The target is the bacterial protein OsmC.

Target sequence: MKIFYHTSATATGGRDGHTRVDDGSIGFDLVGFQNESGKVGTNPEQLFAMGYAACFDSAMNHVAPTLNLKPTKSSTTVGVGIGQKPDGAFGLDLDITITVEGLSLEDAKTLINKAHEVCPYSNATRGNVDVRLHVNVIQSFDL

Starting binder sequence: SKRKRKRLYIYVYDMYINKKTGKSDKPYADKKIAIDLPDAEEMLASMTPEEFQKFVEEKVKEYEKEREQ

Modelled complex:
Amino acid sequence: MKIFYHTSATATGGRDGHTRVDDGSIGFDLVGFQNESGKVGTNPEQLFAMGYAACFDSAMNHVAPTLNLKPTKSSTTVGVGIGQKPDGAFGLDLDITITVEGLSLEDAKTLINKAHEVCPYSNATRGNVDVRLHVNVIQSFDL
Amino acid sequence: SKRKRKRLYIYVYDMYINKKTGKSDKPYADKKIAIDLPDAEEMLASMTPEEFQKFVEEKVKEYEKEREQ
Repeated sequence: MKIFYHTSATATGGRDGHTRVDDGSIGFDLVGFQNESGKVGTNPEQLFAMGYAACFDSAMNHVAPTLNLKPTKSSTTVGVGIGQKPDGAFGLDLDITITVEGLSLEDAKTLINKAHEVCPYSNATRGNVDVRLHVNVIQSFDL
Repeated sequence: SKRKRKRLYIYVYDMYINKKTGKSDKPYADKKIAIDLPDAEEMLASMTPEEFQKFVEEKVKEYEKEREQ
């Protein structure tokens, strides 16, 4: 595999700590989902959801022209569940919901299958994390 | 009235990826939801992508509740 981009991030203080990109461009306070202090922050699951949603959306927009497909609207939502496995380790459980407008059902399936094939997060999770794809295809007609 | 109504079809389906082929085994929609939209041109044009996604989600939930009753 040929690497053409590299970045890094550093986290401290655990789930109530801080995480940042090492070049200083962006960072986030972390707050645990059970924390009741009113602290404003994010968590690793929200960061994963945002990264995957952006990645999948980017993959769809990238492959659509190569397939001669032009959806009029598209969006990607990634739902992230976290749970404890029988062995005590923690795992993720993922749902990707894609909404596209202006494609046939077959073209939408082709687009989304190709996006799922090329998306780096999809390739990272394949065979290890249960990822379910849910699709809404919207078609509008004048009455 | 000179305004045209629109009908939206929302086709909802799950893609179950076959681990041996890497492709979905379900080629057709699980649900087909029809929504008639009065003044739809203004409503659809005014929605952000987020608003549109939430609208679609709400209509799917309404469809599911009606079928359970």

Nothing here is measured in a lab: every structure and every outcome is a computed prediction.

Problem: What happens when we change leucine 8 to tryptophan in the binder's first strand?

Solution: This variant is a better predicted binder and becomes the incumbent, the design we build on. The starting binder has no reliable placement, whereas Trp8 lies against the target's Glu101, Ile138, Gln139 and Ser140. Its broad ring probably covers enough surface to settle the strand.

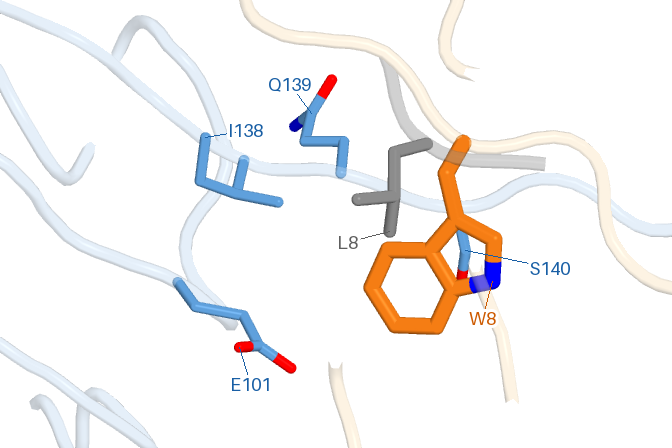
Leucine 8 to tryptophan, with the old side chain gray, the new one orange, and target Glu101, Ile138, Gln139 and Ser140 blue. The close-ups each come from a single predicted structure, whose polar contacts are dashed; the description keeps to bonds found in a majority of the models.

Problem: What if we now change tryptophan 8 to isoleucine?

Solution: The substitution is expected to hurt, so Trp8 stays. With the ring gone from the target's surface around Ile138, the binder's placement is again uncertain. Leucine and isoleucine are both hydrophobic, which suggests that size or flatness matters here.

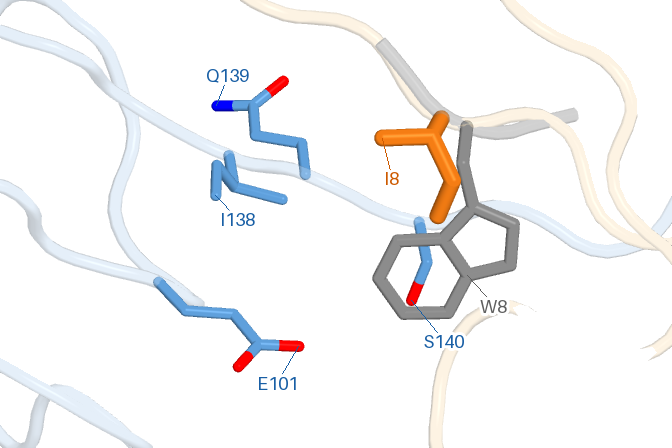
Tryptophan 8 to isoleucine, beside target Glu101, Ile138, Gln139 and Ser140.

Problem: How does phenylalanine 52 to leucine fare in the binder's second helix?

Solution: The calculation favors it, and we keep it. Leu52 meets the same target residues as the ring it replaces: Lys73, Thr99 and Ile138. The smaller side chain may fit this patch more comfortably, though contacts also shift elsewhere, with binder Met15 trading target Lys109 for Asn113.

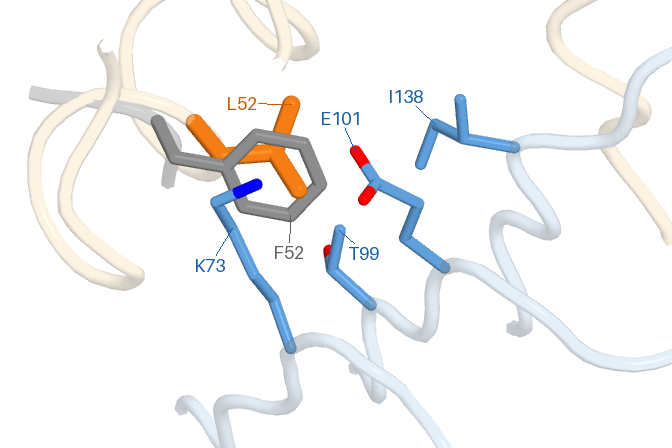
Phenylalanine 52 to leucine, with target Lys73, Thr99, Glu101 and Ile138.

Problem: What do you expect from methionine 47 to proline, in the loop between the binder's helices?

Solution: This is a far poorer predicted binder, and the incumbent stands. Met47 only grazes target Lys73, yet with Pro47 the whole binder lacks a dependable position. Proline restricts the backbone and has no amide hydrogen, so it may distort this loop.

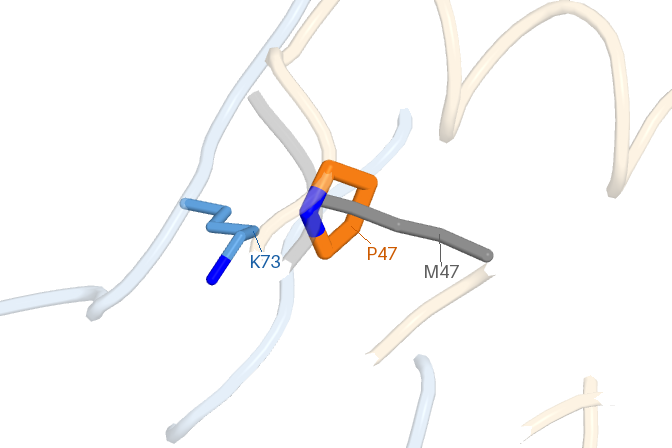
Methionine 47 to proline, near target Lys73.

Problem: Back on the first strand, what does aspartate 14 to isoleucine do?

Solution: It is expected to reduce affinity sharply, so we retain Asp14. The aspartate hydrogen-bonds to target His134, whereas isoleucine can only rest against it. Binder Met15 also loses target Ile112 and Asn113. New contacts from binder Lys19 apparently cannot make up for these losses.

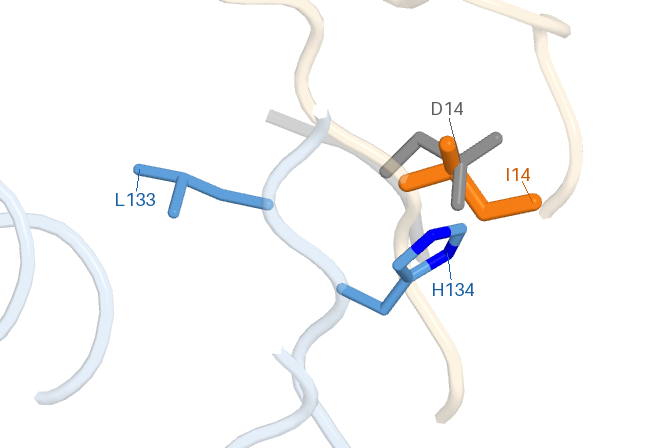
Aspartate 14 to isoleucine, beside target Leu133 and His134.

Problem: What if we pair tyrosine 28 to tryptophan, in the second strand, with methionine 47 to glutamate?

Solution: The pair is disfavored by the calculation and dropped. Trp28, like the tyrosine, only brushes target Lys109. Glu47 makes no lasting contact, although its charge might seem suited to target Lys73. Binder Gly22 also loses a backbone hydrogen bond to target Arg126, but we cannot tell which substitution is responsible.

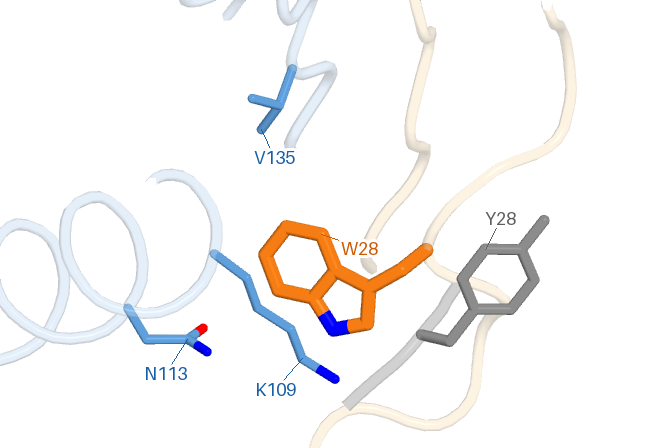
Tyrosine 28 to tryptophan, with the old binder overlaid on the new pose, near target Lys109, Asn113 and Val135.

Problem: How about two loop substitutions, serine 24 to leucine and proline 27 to alanine?

Solution: Predicted binding is about the same, and the incumbent remains. Where Ser24 skims target Asn113, Leu24 leans on target Lys109. Meanwhile, Ala27 lacks the backbone hydrogen bond that Pro27 makes to that lysine. Gain and loss may cancel.

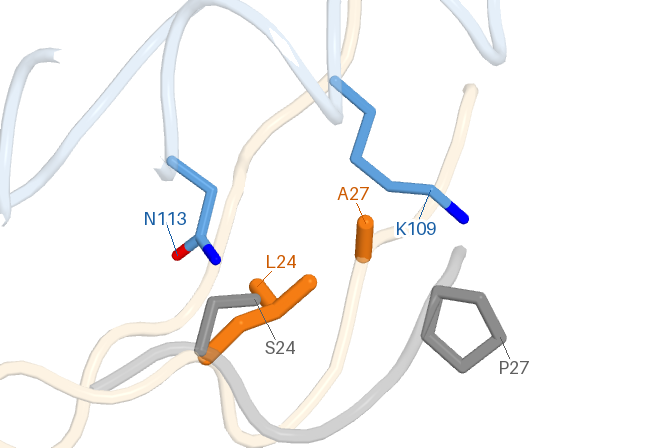
Serine 24 to leucine and proline 27 to alanine, with target Lys109 and Asn113.

Problem: What follows from tyrosine 9 to leucine in the first strand?

Solution: The calculation has no real preference, so Tyr9 stays. Either residue pairs its backbone with target Gln139 and sits against target Phe141. Leucine seems to offer enough nonpolar surface to stand in for the ring.

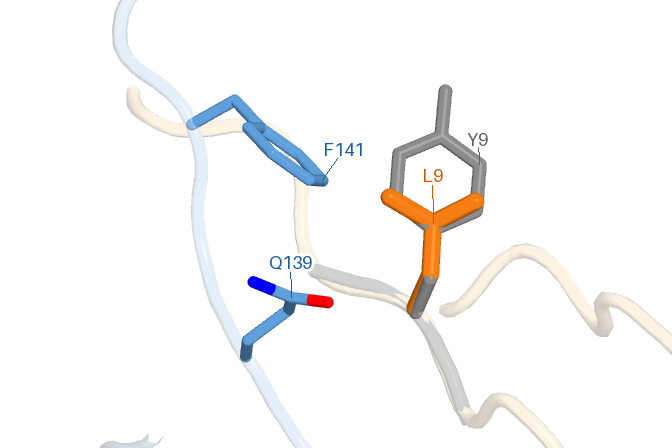
Tyrosine 9 to leucine, beside target Gln139 and Phe141.

Problem: Along the same strand, what comes of isoleucine 10 to alanine with tyrosine 13 to histidine?

Solution: Together they are expected to hurt, and neither is kept. Binder position 10 has little contact either way. Tyr13 lies against target Leu105, Lys109, Val135 and Val137, while His13 retains only Leu105 and the backbone bond to Val135. Lost packing is a plausible cause, though Ala10 may contribute.

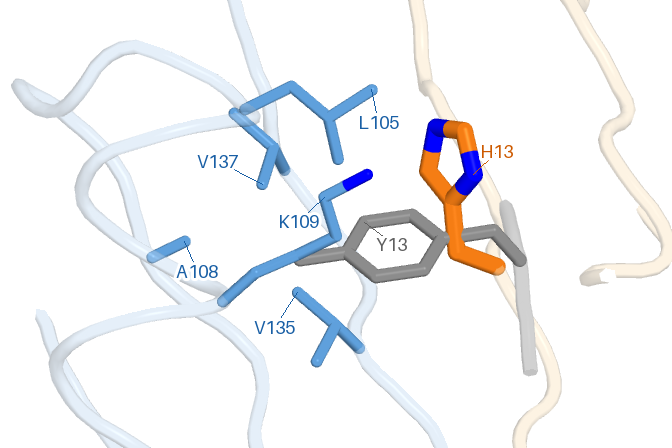
Tyrosine 13 to histidine, among target Leu105, Ala108, Lys109, Val135 and Val137.

Problem: And tyrosine 13 to glutamate, together with lysine 61 to alanine in the second helix?

Solution: This variant is expected to enhance affinity and becomes the incumbent. Glu13 gives up much of the tyrosine's packing but forms a salt bridge with target Lys109. Binder Asp14, Tyr16 and Ile17 gain packing against target His134, Arg132 and Val131, respectively. Binder position 61 has no persistent target contact before or after, but it could act through the fold, so the credit belongs to the pair.

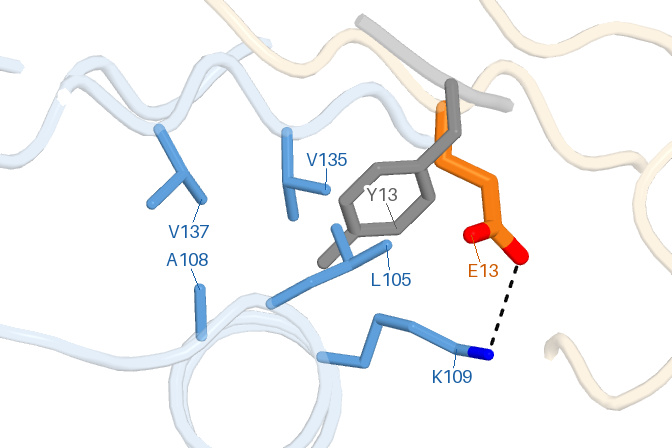
Tyrosine 13 to glutamate, among target Leu105, Ala108, Lys109, Val135 and Val137.

Problem: What about valine 12 to methionine, in the first strand, plus serine 24 to glutamate?

Solution: The result is a poorer predicted binder, which we set aside. Either residue at binder position 12 only grazes target Val135 and Asn136. In this incumbent, Ser24 has a backbone hydrogen bond to target Asn113 and touches target Leu133. Glu24 loses both, which may explain the decline, although the substitutions are not tested separately.

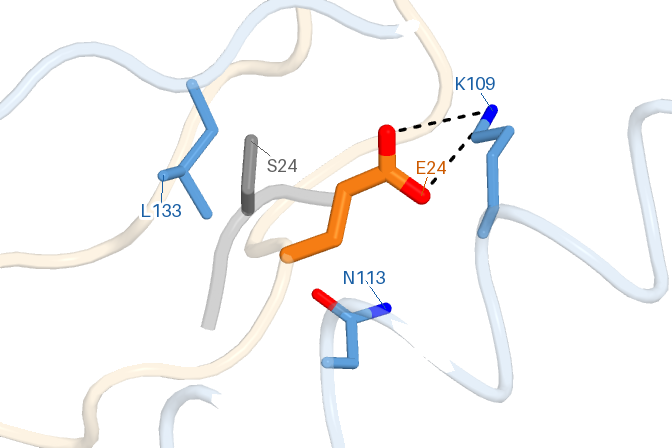
Serine 24 to glutamate, near target Lys109, Asn113 and Leu133.

Problem: What is the effect of glutamate 13 to phenylalanine?

Solution: Expected affinity hardly moves, and Glu13 stays. Phe13 cannot form the salt bridge, but it still touches target Lys109 and adds packing against target Val135 and Val137. Nonpolar contact may compensate for the charge pair.

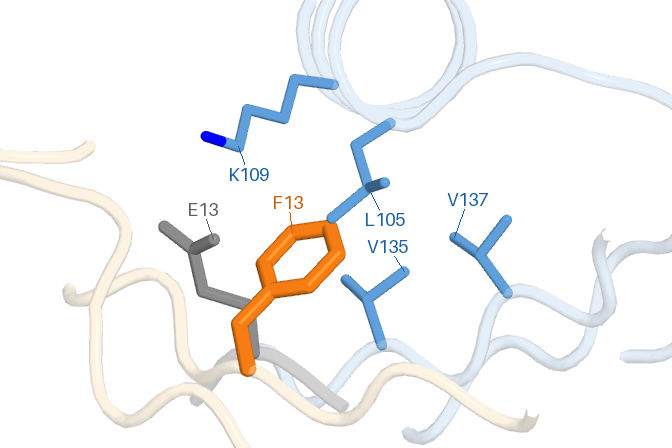
Glutamate 13 to phenylalanine, with target Leu105, Lys109, Val135 and Val137.

Problem: And glutamate 13 to glutamine?

Solution: The prediction is again essentially level, leaving the incumbent in place. Gln13 keeps the contact with target Lys109 and the backbone bond to target Val135, losing only the salt bridge. Since nothing replaces it here, the bridge appears dispensable.

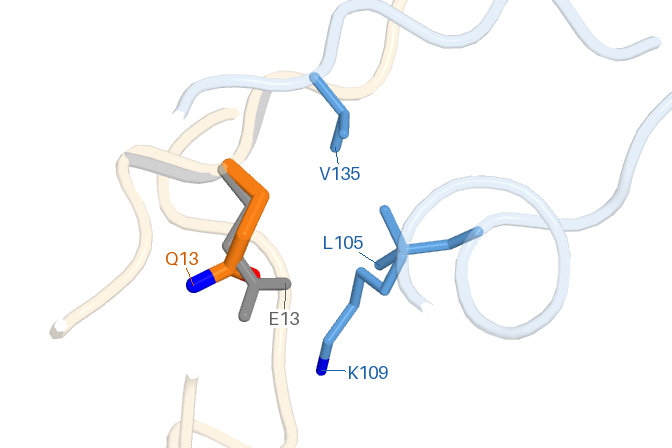
Glutamate 13 to glutamine, with target Leu105, Lys109 and Val135.

Problem: How do lysine 6 to arginine and tyrosine 9 to asparagine fare together in the first strand?

Solution: The calculation disfavors them, so both are discarded. Arg6 still touches target Ser140, and Asn9 still meets target Gln139 and Phe141, but binder Arg5 loses its backbone pairing with target Leu143. Small, polar asparagine may suit Phe141 less than tyrosine or leucine does, though Arg6 could share the blame.

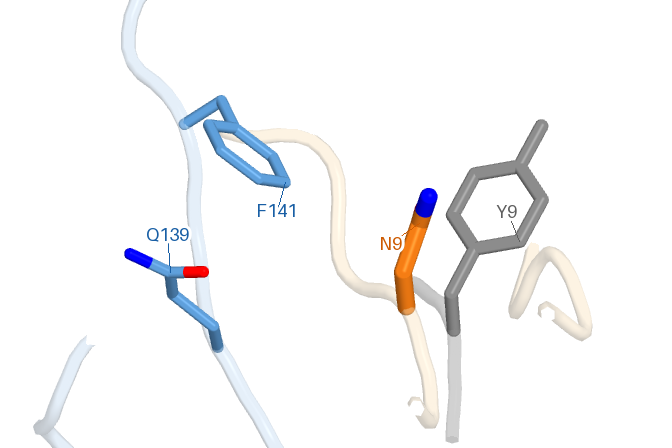
Tyrosine 9 to asparagine, beside target Gln139 and Phe141.

Problem: What do you expect from serine 24 to proline?

Solution: It is expected to help, and Pro24 joins the incumbent. Serine's hydrogen bond to target Asn113 and contact with target Leu133 give way to packing against Asn113. Binder Lys19 gains target Val129 and Asp130, and binder Tyr11 gains target Leu105. Proline may hold this loop in a shape that seats nearby residues well.

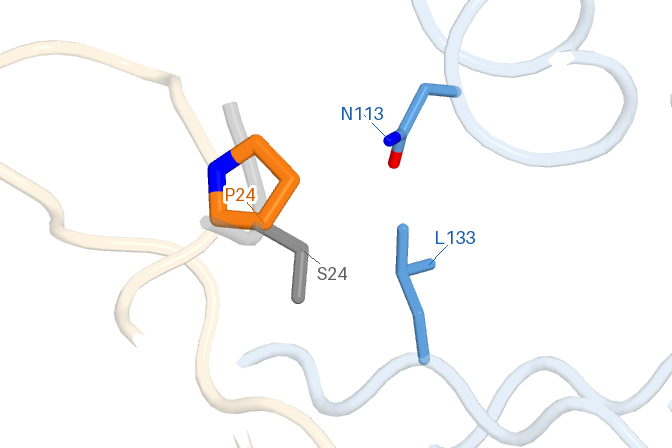
Serine 24 to proline, near target Asn113 and Leu133.

Problem: What happens with aspartate 30 to glutamate in the second strand and glutamine 53 to alanine in the second helix?

Solution: We get a better predicted binder and keep both. Neither acid at binder position 30 steadily engages the target, and Ala53, like the glutamine, only skims target Ser75, Thr77 and Thr99. The contacts do not explain this gain.

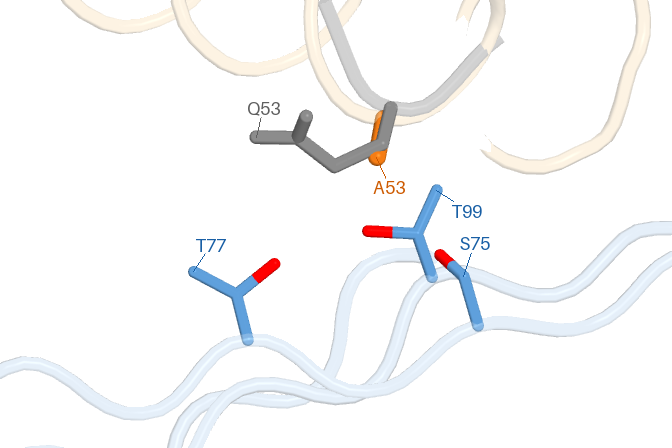
Glutamine 53 to alanine, near target Ser75, Thr77 and Thr99.

This last variant is the best overall, and a far better predicted binder than the start. It carries Trp8, Glu13, Pro24, Glu30, Leu52, Ala53 and Ala61.

Final binder sequence: SKRKRKRWYIYVEDMYINKKTGKPDKPYAEKKIAIDLPDAEEMLASMTPEELAKFVEEKVAEYEKEREQ

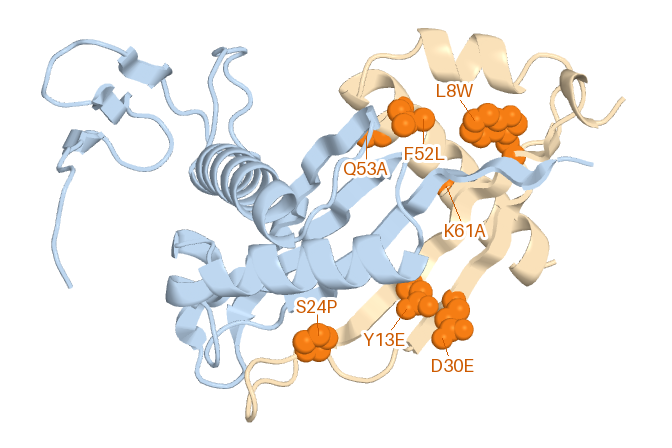
The final complex, with the target pale blue, the binder pale orange, and side chains that differ from the start as orange spheres.

So what does OsmC want from a binder? The predictions favor a strand that pairs with its own, joining the backbones of binder positions 7, 9, 11, 13, 15 and 17 to target Phe141, Gln139, Val137, Val135, Leu133 and Val131. Along the binder strand, they favor a broad ring at 8, tyrosine or leucine at 9, and at 14 a hydrogen-bond partner for target His134. Binder position 13 accepts glutamate, glutamine or phenylalanine, all of which reach target Lys109. Beyond the strand, they favor proline at 24 beside target Asn113, and leucine at 52, which joins binder Val56 against target Thr99 and Ile138.

The calculations argue most strongly against isoleucine at binder position 14 and proline at 47, and also against leucine or isoleucine at 8. Asparagine at 9, histidine at 13 and glutamate at 24 deserve caution too, although each is disfavored only as part of a pair.